Student: The target is a DUF3168 domain-containing protein from Hyphomicrobiales.

Target sequence: MSAAHDLQAAIVAALKADTELVALLGDADRVLDRVPPGRDFPFIAIGRTSIRDWSTDDRTGGEHLVTLRCWSRATSRAEVLAVAERMTAALEGLTGVRGDTRIVSLEPVSSDHGYEPADRAWRATLRFRSLTEPA

Starting binder: MHEPVPMSGVPRVADETIEEMKKEDPNIEILRIKIQVLSDKKHALVEIFFIDSNGKRRVKQVIVPLRPRRR

Structure prediction before any mutation:
Amino acid sequence: MSAAHDLQAAIVAALKADTELVALLGDADRVLDRVPPGRDFPFIAIGRTSIRDWSTDDRTGGEHLVTLRCWSRATSRAEVLAVAERMTAALEGLTGVRGDTRIVSLEPVSSDHGYEPADRAWRATLRFRSLTEPA
Amino acid sequence: MHEPVPMSGVPRVADETIEEMKKEDPNIEILRIKIQVLSDKKHALVEIFFIDSNGKRRVKQVIVPLRPRRR
Repeated sequence: MSAAHDLQAAIVAALKADTELVALLGDADRVLDRVPPGRDFPFIAIGRTSIRDWSTDDRTGGEHLVTLRCWSRATSRAEVLAVAERMTAALEGLTGVRGDTRIVSLEPVSSDHGYEPADRAWRATLRFRSLTEPA
Repeated sequence: MHEPVPMSGVPRVADETIEEMKKEDPNIEILRIKIQVLSDKKHALVEIFFIDSNGKRRVKQVIVPLRPRRR
């Protein structure tokens, strides 16, 4: 299985295991890798991961830019921000082996949040950089 | 003046900045907040996009020192 798949699985597992995050969402089933129509708010959507090789002649590895989103229909940005803050706290510094992949690092790079009129919801987008290598 | 914070705490700094902005001009409208870790990995840039009382789009920029990650 690909490094991107293993990394996504590790991220999903870490988010679902964070009890404070799950409390903010209502349950762990609000962490979604595919978002069906009519989804209850708040929820987290796992976005696509971009991969670049960072291998040298001596080593094989991957650099992943991981995008995550969370959505809230509360009356203010407070809920989406709390969810995003907890997501960052749960994921920053994640390391370890998942499947055939060693996660060397997972660090936040950027975020943005605001109200999306087309969706009638608050959205936060979080971007992380991860380095991986074969386990 | 901001004490170093973990990246997860940077949004709270943005909220404090917004509160100060609203004390100065209570009619501003906040549109979007963007946060980016700078290349030195020791600071984050916070950009607060807003509409001022004259209806003009503006951005307030704040640099926030980041605390090293701890286990």

Every structure and binding effect here is computed rather than measured.

Is predicted binding weaker or stronger with Met7Phe?

Tutor: Stronger. In the binder's helix, methionine rests against the target's Pro108. Phenylalanine also reaches Ser110 and Ser111, so its broad ring probably covers this strand better. The variant becomes the incumbent.

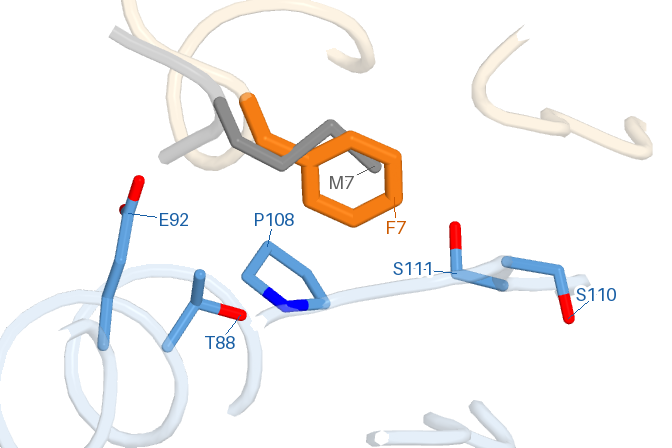
Met7Phe near target Pro108, Ser110 and Ser111, with the old side chain gray, the new one orange and target residues blue. Throughout, dashed lines are the polar contacts of just the one model drawn; the description keeps to bonds found in a majority of the models.

Student: Claim: the variant with Pro11His and Ile35Leu binds about as well as the incumbent. True or false?

Tutor: False; it is predicted to bind better, and both replacements stay. Helix residue Pro11 only grazes the target's Leu81, whereas histidine meets Leu81, Ala84, Glu85 and Thr88 and hydrogen-bonds to Ser111. On the binder's strand, Leu35 keeps the backbone hydrogen bond to target Ser111 and adds packing there. Either could be responsible.

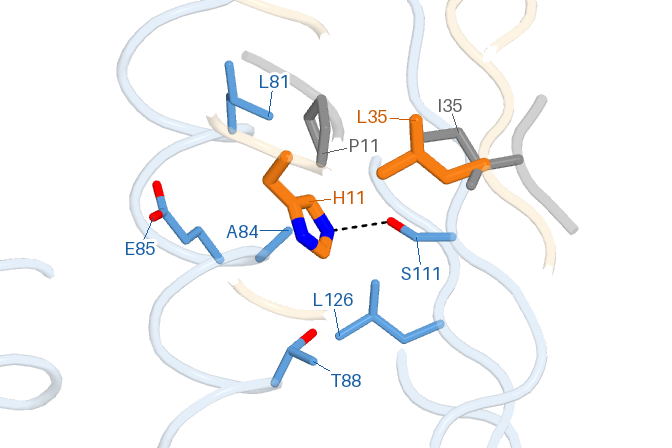
Pro11His and Ile35Leu with target Leu81, Ala84, Glu85, Thr88 and Ser111.

Student: Is modelled binding worse or better with Arg32Glu?

Tutor: Worse. This strand arginine forms salt bridges with the target's Asp112 and Glu116. Glutamate loses them and puts negative charge near Asp112, a likely repulsion. Arg32 stays.

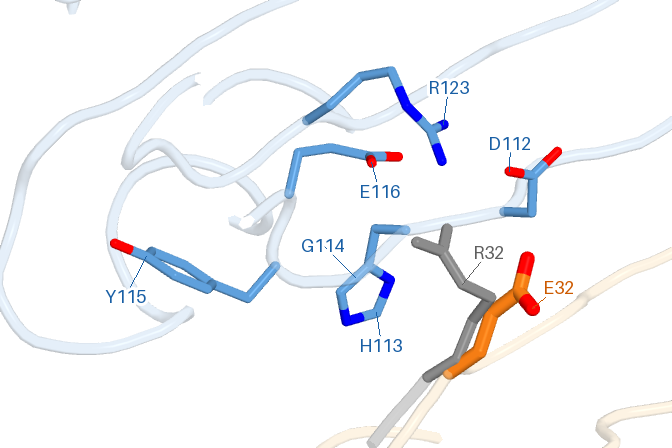
Arg32Glu with target Asp112, His113 and Glu116.

Student: Tell me whether Leu35Asp improves predicted affinity.

Tutor: No, it drops sharply. Aspartate keeps the backbone bond to target Ser111, but trades leucine's packing for another hydrogen bond to that serine. The binder's Phe7 and Ser8 also lose contacts. Sheltering a charge from water here probably costs more than the bond repays.

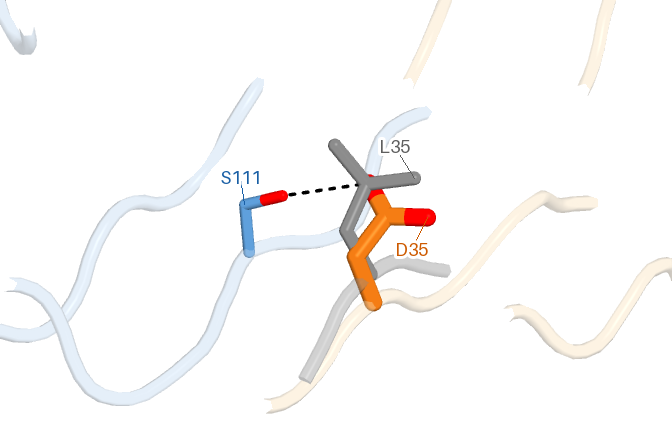
Leu35Asp beside target Ser111.

Student: Weaker or stronger with Ser8Ala?

Tutor: Predicted stronger, so it is carried forward. Alanine gives up serine's side-chain hydrogen bond to target Glu92, while retaining the backbone bond and the packing against Thr88 and Ala89. A small nonpolar group may suit that patch, and alanine generally favors helices.

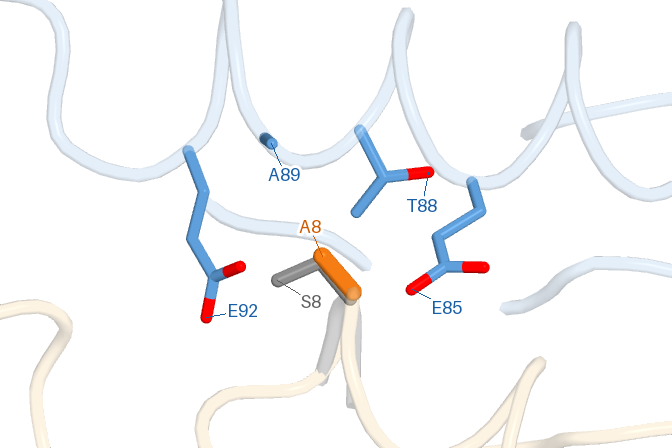
Ser8Ala with target Thr88, Ala89 and Glu92.

Student: True or false: Gln36Glu and the incumbent bind about equally.

Tutor: False; the variant is predicted to bind far worse. Both versions of this strand residue only brush the target's Val109 and Ser110, so contacts don't explain it. Added negative charge may be unwelcome on this rather acidic target.

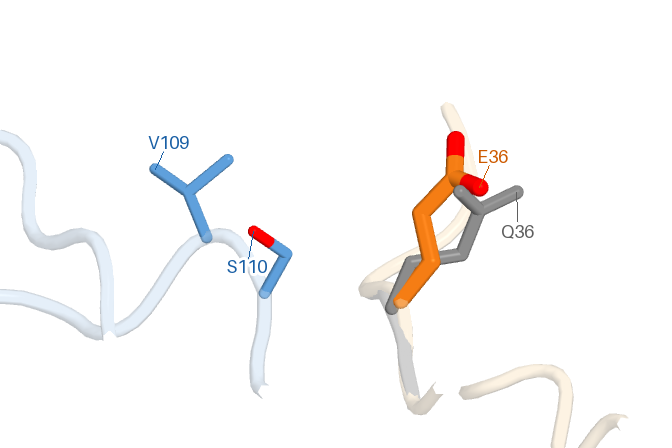
Gln36Glu with target Val109 and Ser110.

Student: Is binding worse or better with Val13Ile, Asp15Gln and Lys34Leu together?

Tutor: Better in the prediction, making this the incumbent. In the helix, position 13 has no lasting target contact either way. Gln15 still lies against target Leu81, but exchanges aspartate's salt bridge with Arg77 for a hydrogen bond to Glu85. Strand residue Leu34 meets target Asp112, as lysine does. Meanwhile, binder Ile30 gains packing and a backbone bond with Arg77, and His11 switches its hydrogen bond from target Ser111 to Thr88. This variant alone cannot apportion credit.

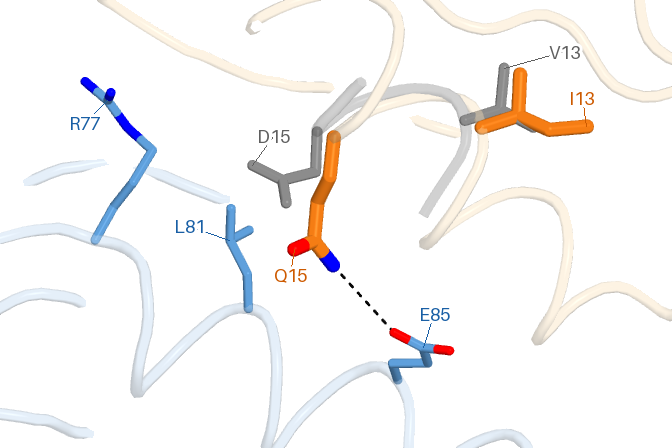
Asp15Gln and Val13Ile with target Arg77, Leu81 and Glu85.

Student: Does Arg12Gly improve computed affinity?

Tutor: No, it drops. The helix loses a salt bridge to target Glu85, and binder Gln15 loses its hydrogen bond to the same residue. Glycine may also loosen the helix. Arg12 stays.

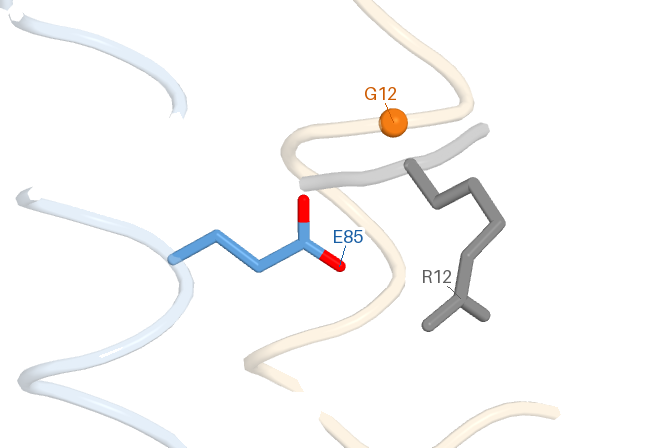
Arg12Gly beside target Glu85.

Student: Weaker or stronger with Pro6Asn and Arg69His?

Tutor: Neither; predicted binding is about the same, and the incumbent stands. Both are loop positions. Asn6 hydrogen-bonds to target Glu92, which proline hardly reaches, while His69 loses arginine's salt bridge to target Glu107. The effects could cancel, or both be small.

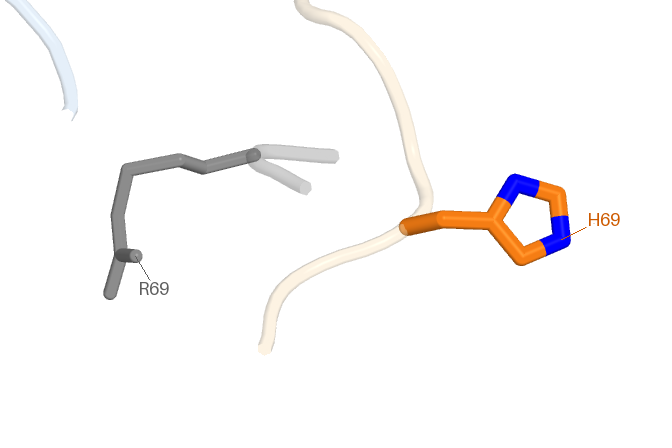
Arg69His, with the old binder laid onto the new pose and no target residue close enough to draw.

Student: Claim: Leu31Lys binds about as well as the incumbent. True or false?

Tutor: False; it is predicted to bind far worse. Leucine and lysine make only glancing contact with the target's strand around His113 and Gly114. Yet the binder shifts, and its Gln15, Arg32 and Ile33 lose contacts. The harm seems indirect, perhaps from accommodating a long, charged side chain.

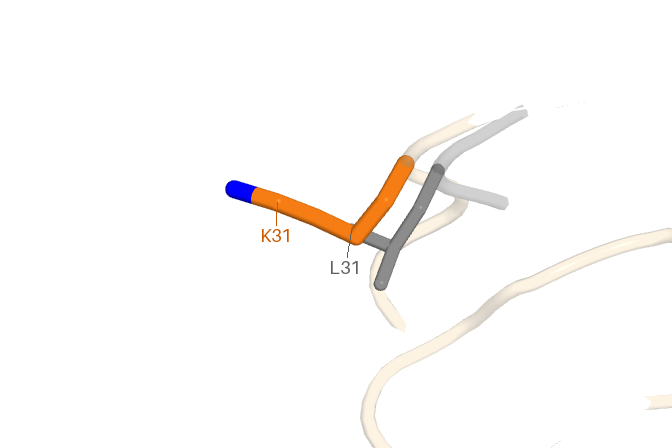
Leu31Lys, with no target residue close enough to draw.

Student: Worse or better with Phe7Leu, Arg32Leu and Gln36Arg?

Tutor: Far worse, by prediction. Leu7 retains packing on target Thr88 and Pro108, but loses Ser110 and the backbone bond to Glu92. Leu32 cannot form the salt bridge to target Asp112, and Arg36 remains as peripheral as glutamine. The losses at 7 and 32 are plausible causes, though neither is isolated.

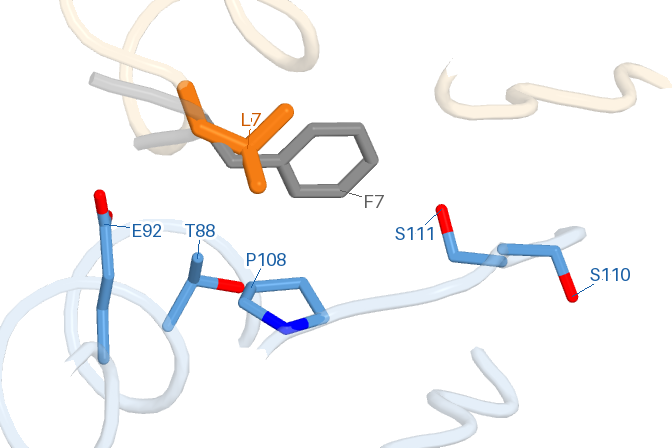
Phe7Leu with target Thr88, Glu92, Pro108 and Ser110.

Student: Tell me whether Arg32Lys improves affinity.

Tutor: No, predicted affinity falls steeply. Despite its positive charge, lysine misses target Asp112 and just skims His113. Binder Gln15 and Ile30 lose hydrogen bonds too. With glutamate also unfavorable, the position seems to need arginine's reach and flat, hydrogen-bonding guanidinium group.

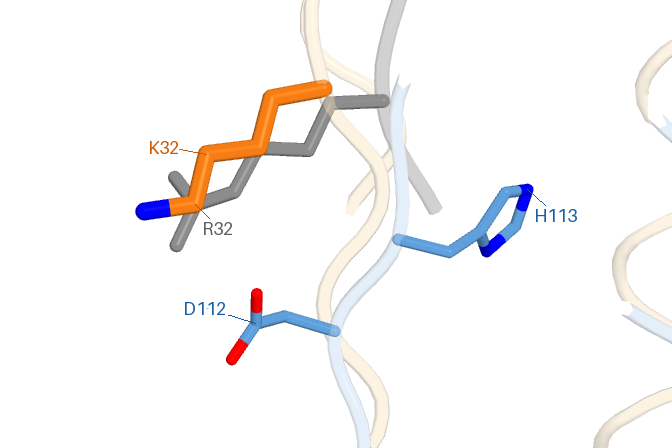
Arg32Lys with target Asp112 and His113.

Student: Weaker or stronger with Ile33Tyr and Arg69Ile?

Tutor: Predicted weaker. Strand residue Tyr33 still contacts target Leu81 and His113, but lacks isoleucine's backbone bonding to His113, and the neighboring Arg32 loses its salt bridge. Ile69 lies against target Gly93 and Glu107 without arginine's charge pairing. The bulky ring may disturb the paired strands, but the replacements aren't separated.

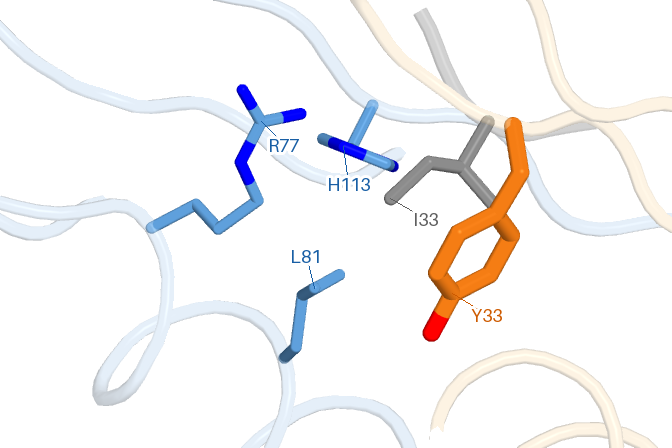
Ile33Tyr with target Arg77, Leu81 and His113.

Student: True or false: the variant with Leu31Asn and Arg69Asn roughly matches the incumbent.

Tutor: True in the model, so the incumbent stays. Asn31 remains at the fringe of the interface, suggesting that position 31 tolerates a small, neutral polar group better than lysine. Asn69 leaves target Glu107 and settles against Glu92.

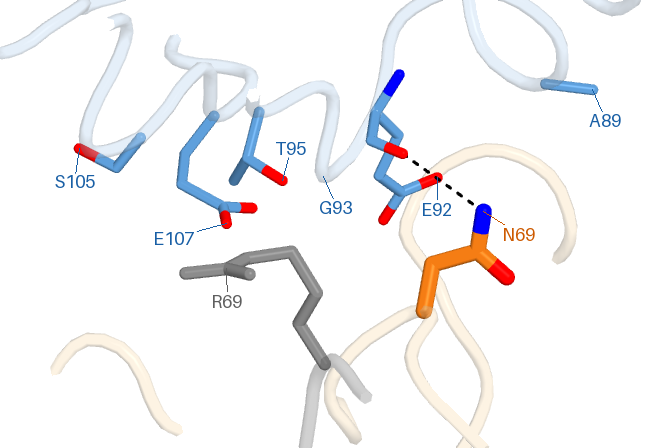
Arg69Asn with target Glu92, Gly93 and Glu107.

Student: Is binding worse or better with Arg69Gly?

Tutor: Neither; predicted binding is essentially unchanged, and arginine remains. Glycine loses the packing and salt bridge with target Glu107 and scarcely reaches Glu92. That bridge therefore seems dispensable, perhaps because it comes from a mobile tail.

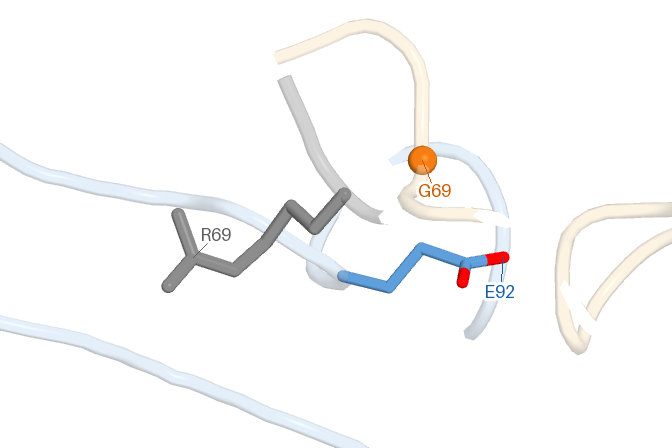
Arg69Gly near target Glu92, with the old binder laid onto the new pose.

Student: Does Gln15Asp improve predicted affinity?

Tutor: No, it drops. Restoring aspartate recovers the salt bridge to target Arg77, but sacrifices the hydrogen bond to Glu85 and binder Ile30's contacts with Arg77. This isolates glutamine as helpful, probably because a neutral amide can bond to Glu85 and leave Arg77 available to the binder's strand.

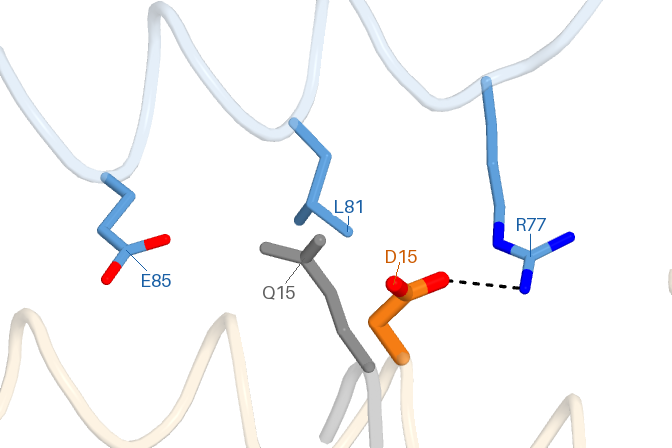
Gln15Asp with target Arg77, Leu81 and Glu85.

Student: Which design is best overall?

Tutor: The incumbent, carrying Met7Phe, Ser8Ala, Pro11His, Val13Ile, Asp15Gln, Lys34Leu and Ile35Leu. It is predicted to bind far better than the starting design, with a confidently modelled interface.

Final binder: MHEPVPFAGVHRIAQETIEEMKKEDPNIEILRILLQVLSDKKHALVEIFFIDSNGKRRVKQVIVPLRPRRR

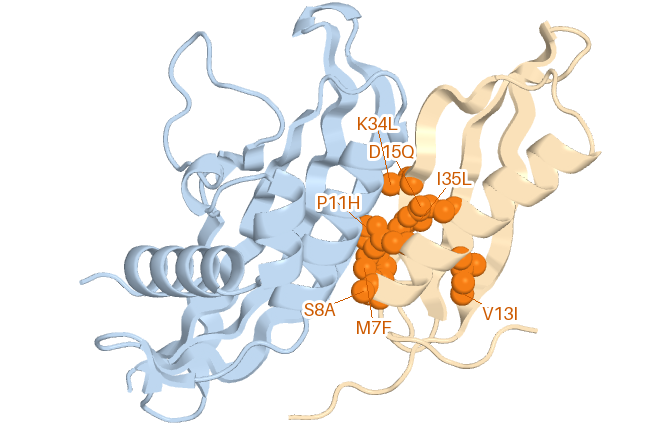
The final complex, with the target pale blue, the binder pale orange and side chains that differ from the start as orange spheres.

Student: What does this target want from a binder?

Tutor: The predictions favor a paired strand with a helix alongside. Binder positions 33, 35 and 37 make backbone hydrogen bonds to target His113, Ser111 and Val109, with aliphatic side chains supplying packing. Position 32 needs arginine facing target Asp112.

In the binder's helix, they favor phenylalanine at 7 against target Pro108, a small nonpolar residue at 8 against Thr88 and Ala89, and arginine at 12 and glutamine at 15 toward Glu85. His11 fits against the target's helix, though its benefit is never isolated.

They disfavor acidic residues at binder positions 15, 32, 35 and 36, lysine at 31 or 32, glycine at 12, and possibly a bulky ring at 33. Position 69 appears tolerant, so a visible salt bridge is not by itself a sign of better binding.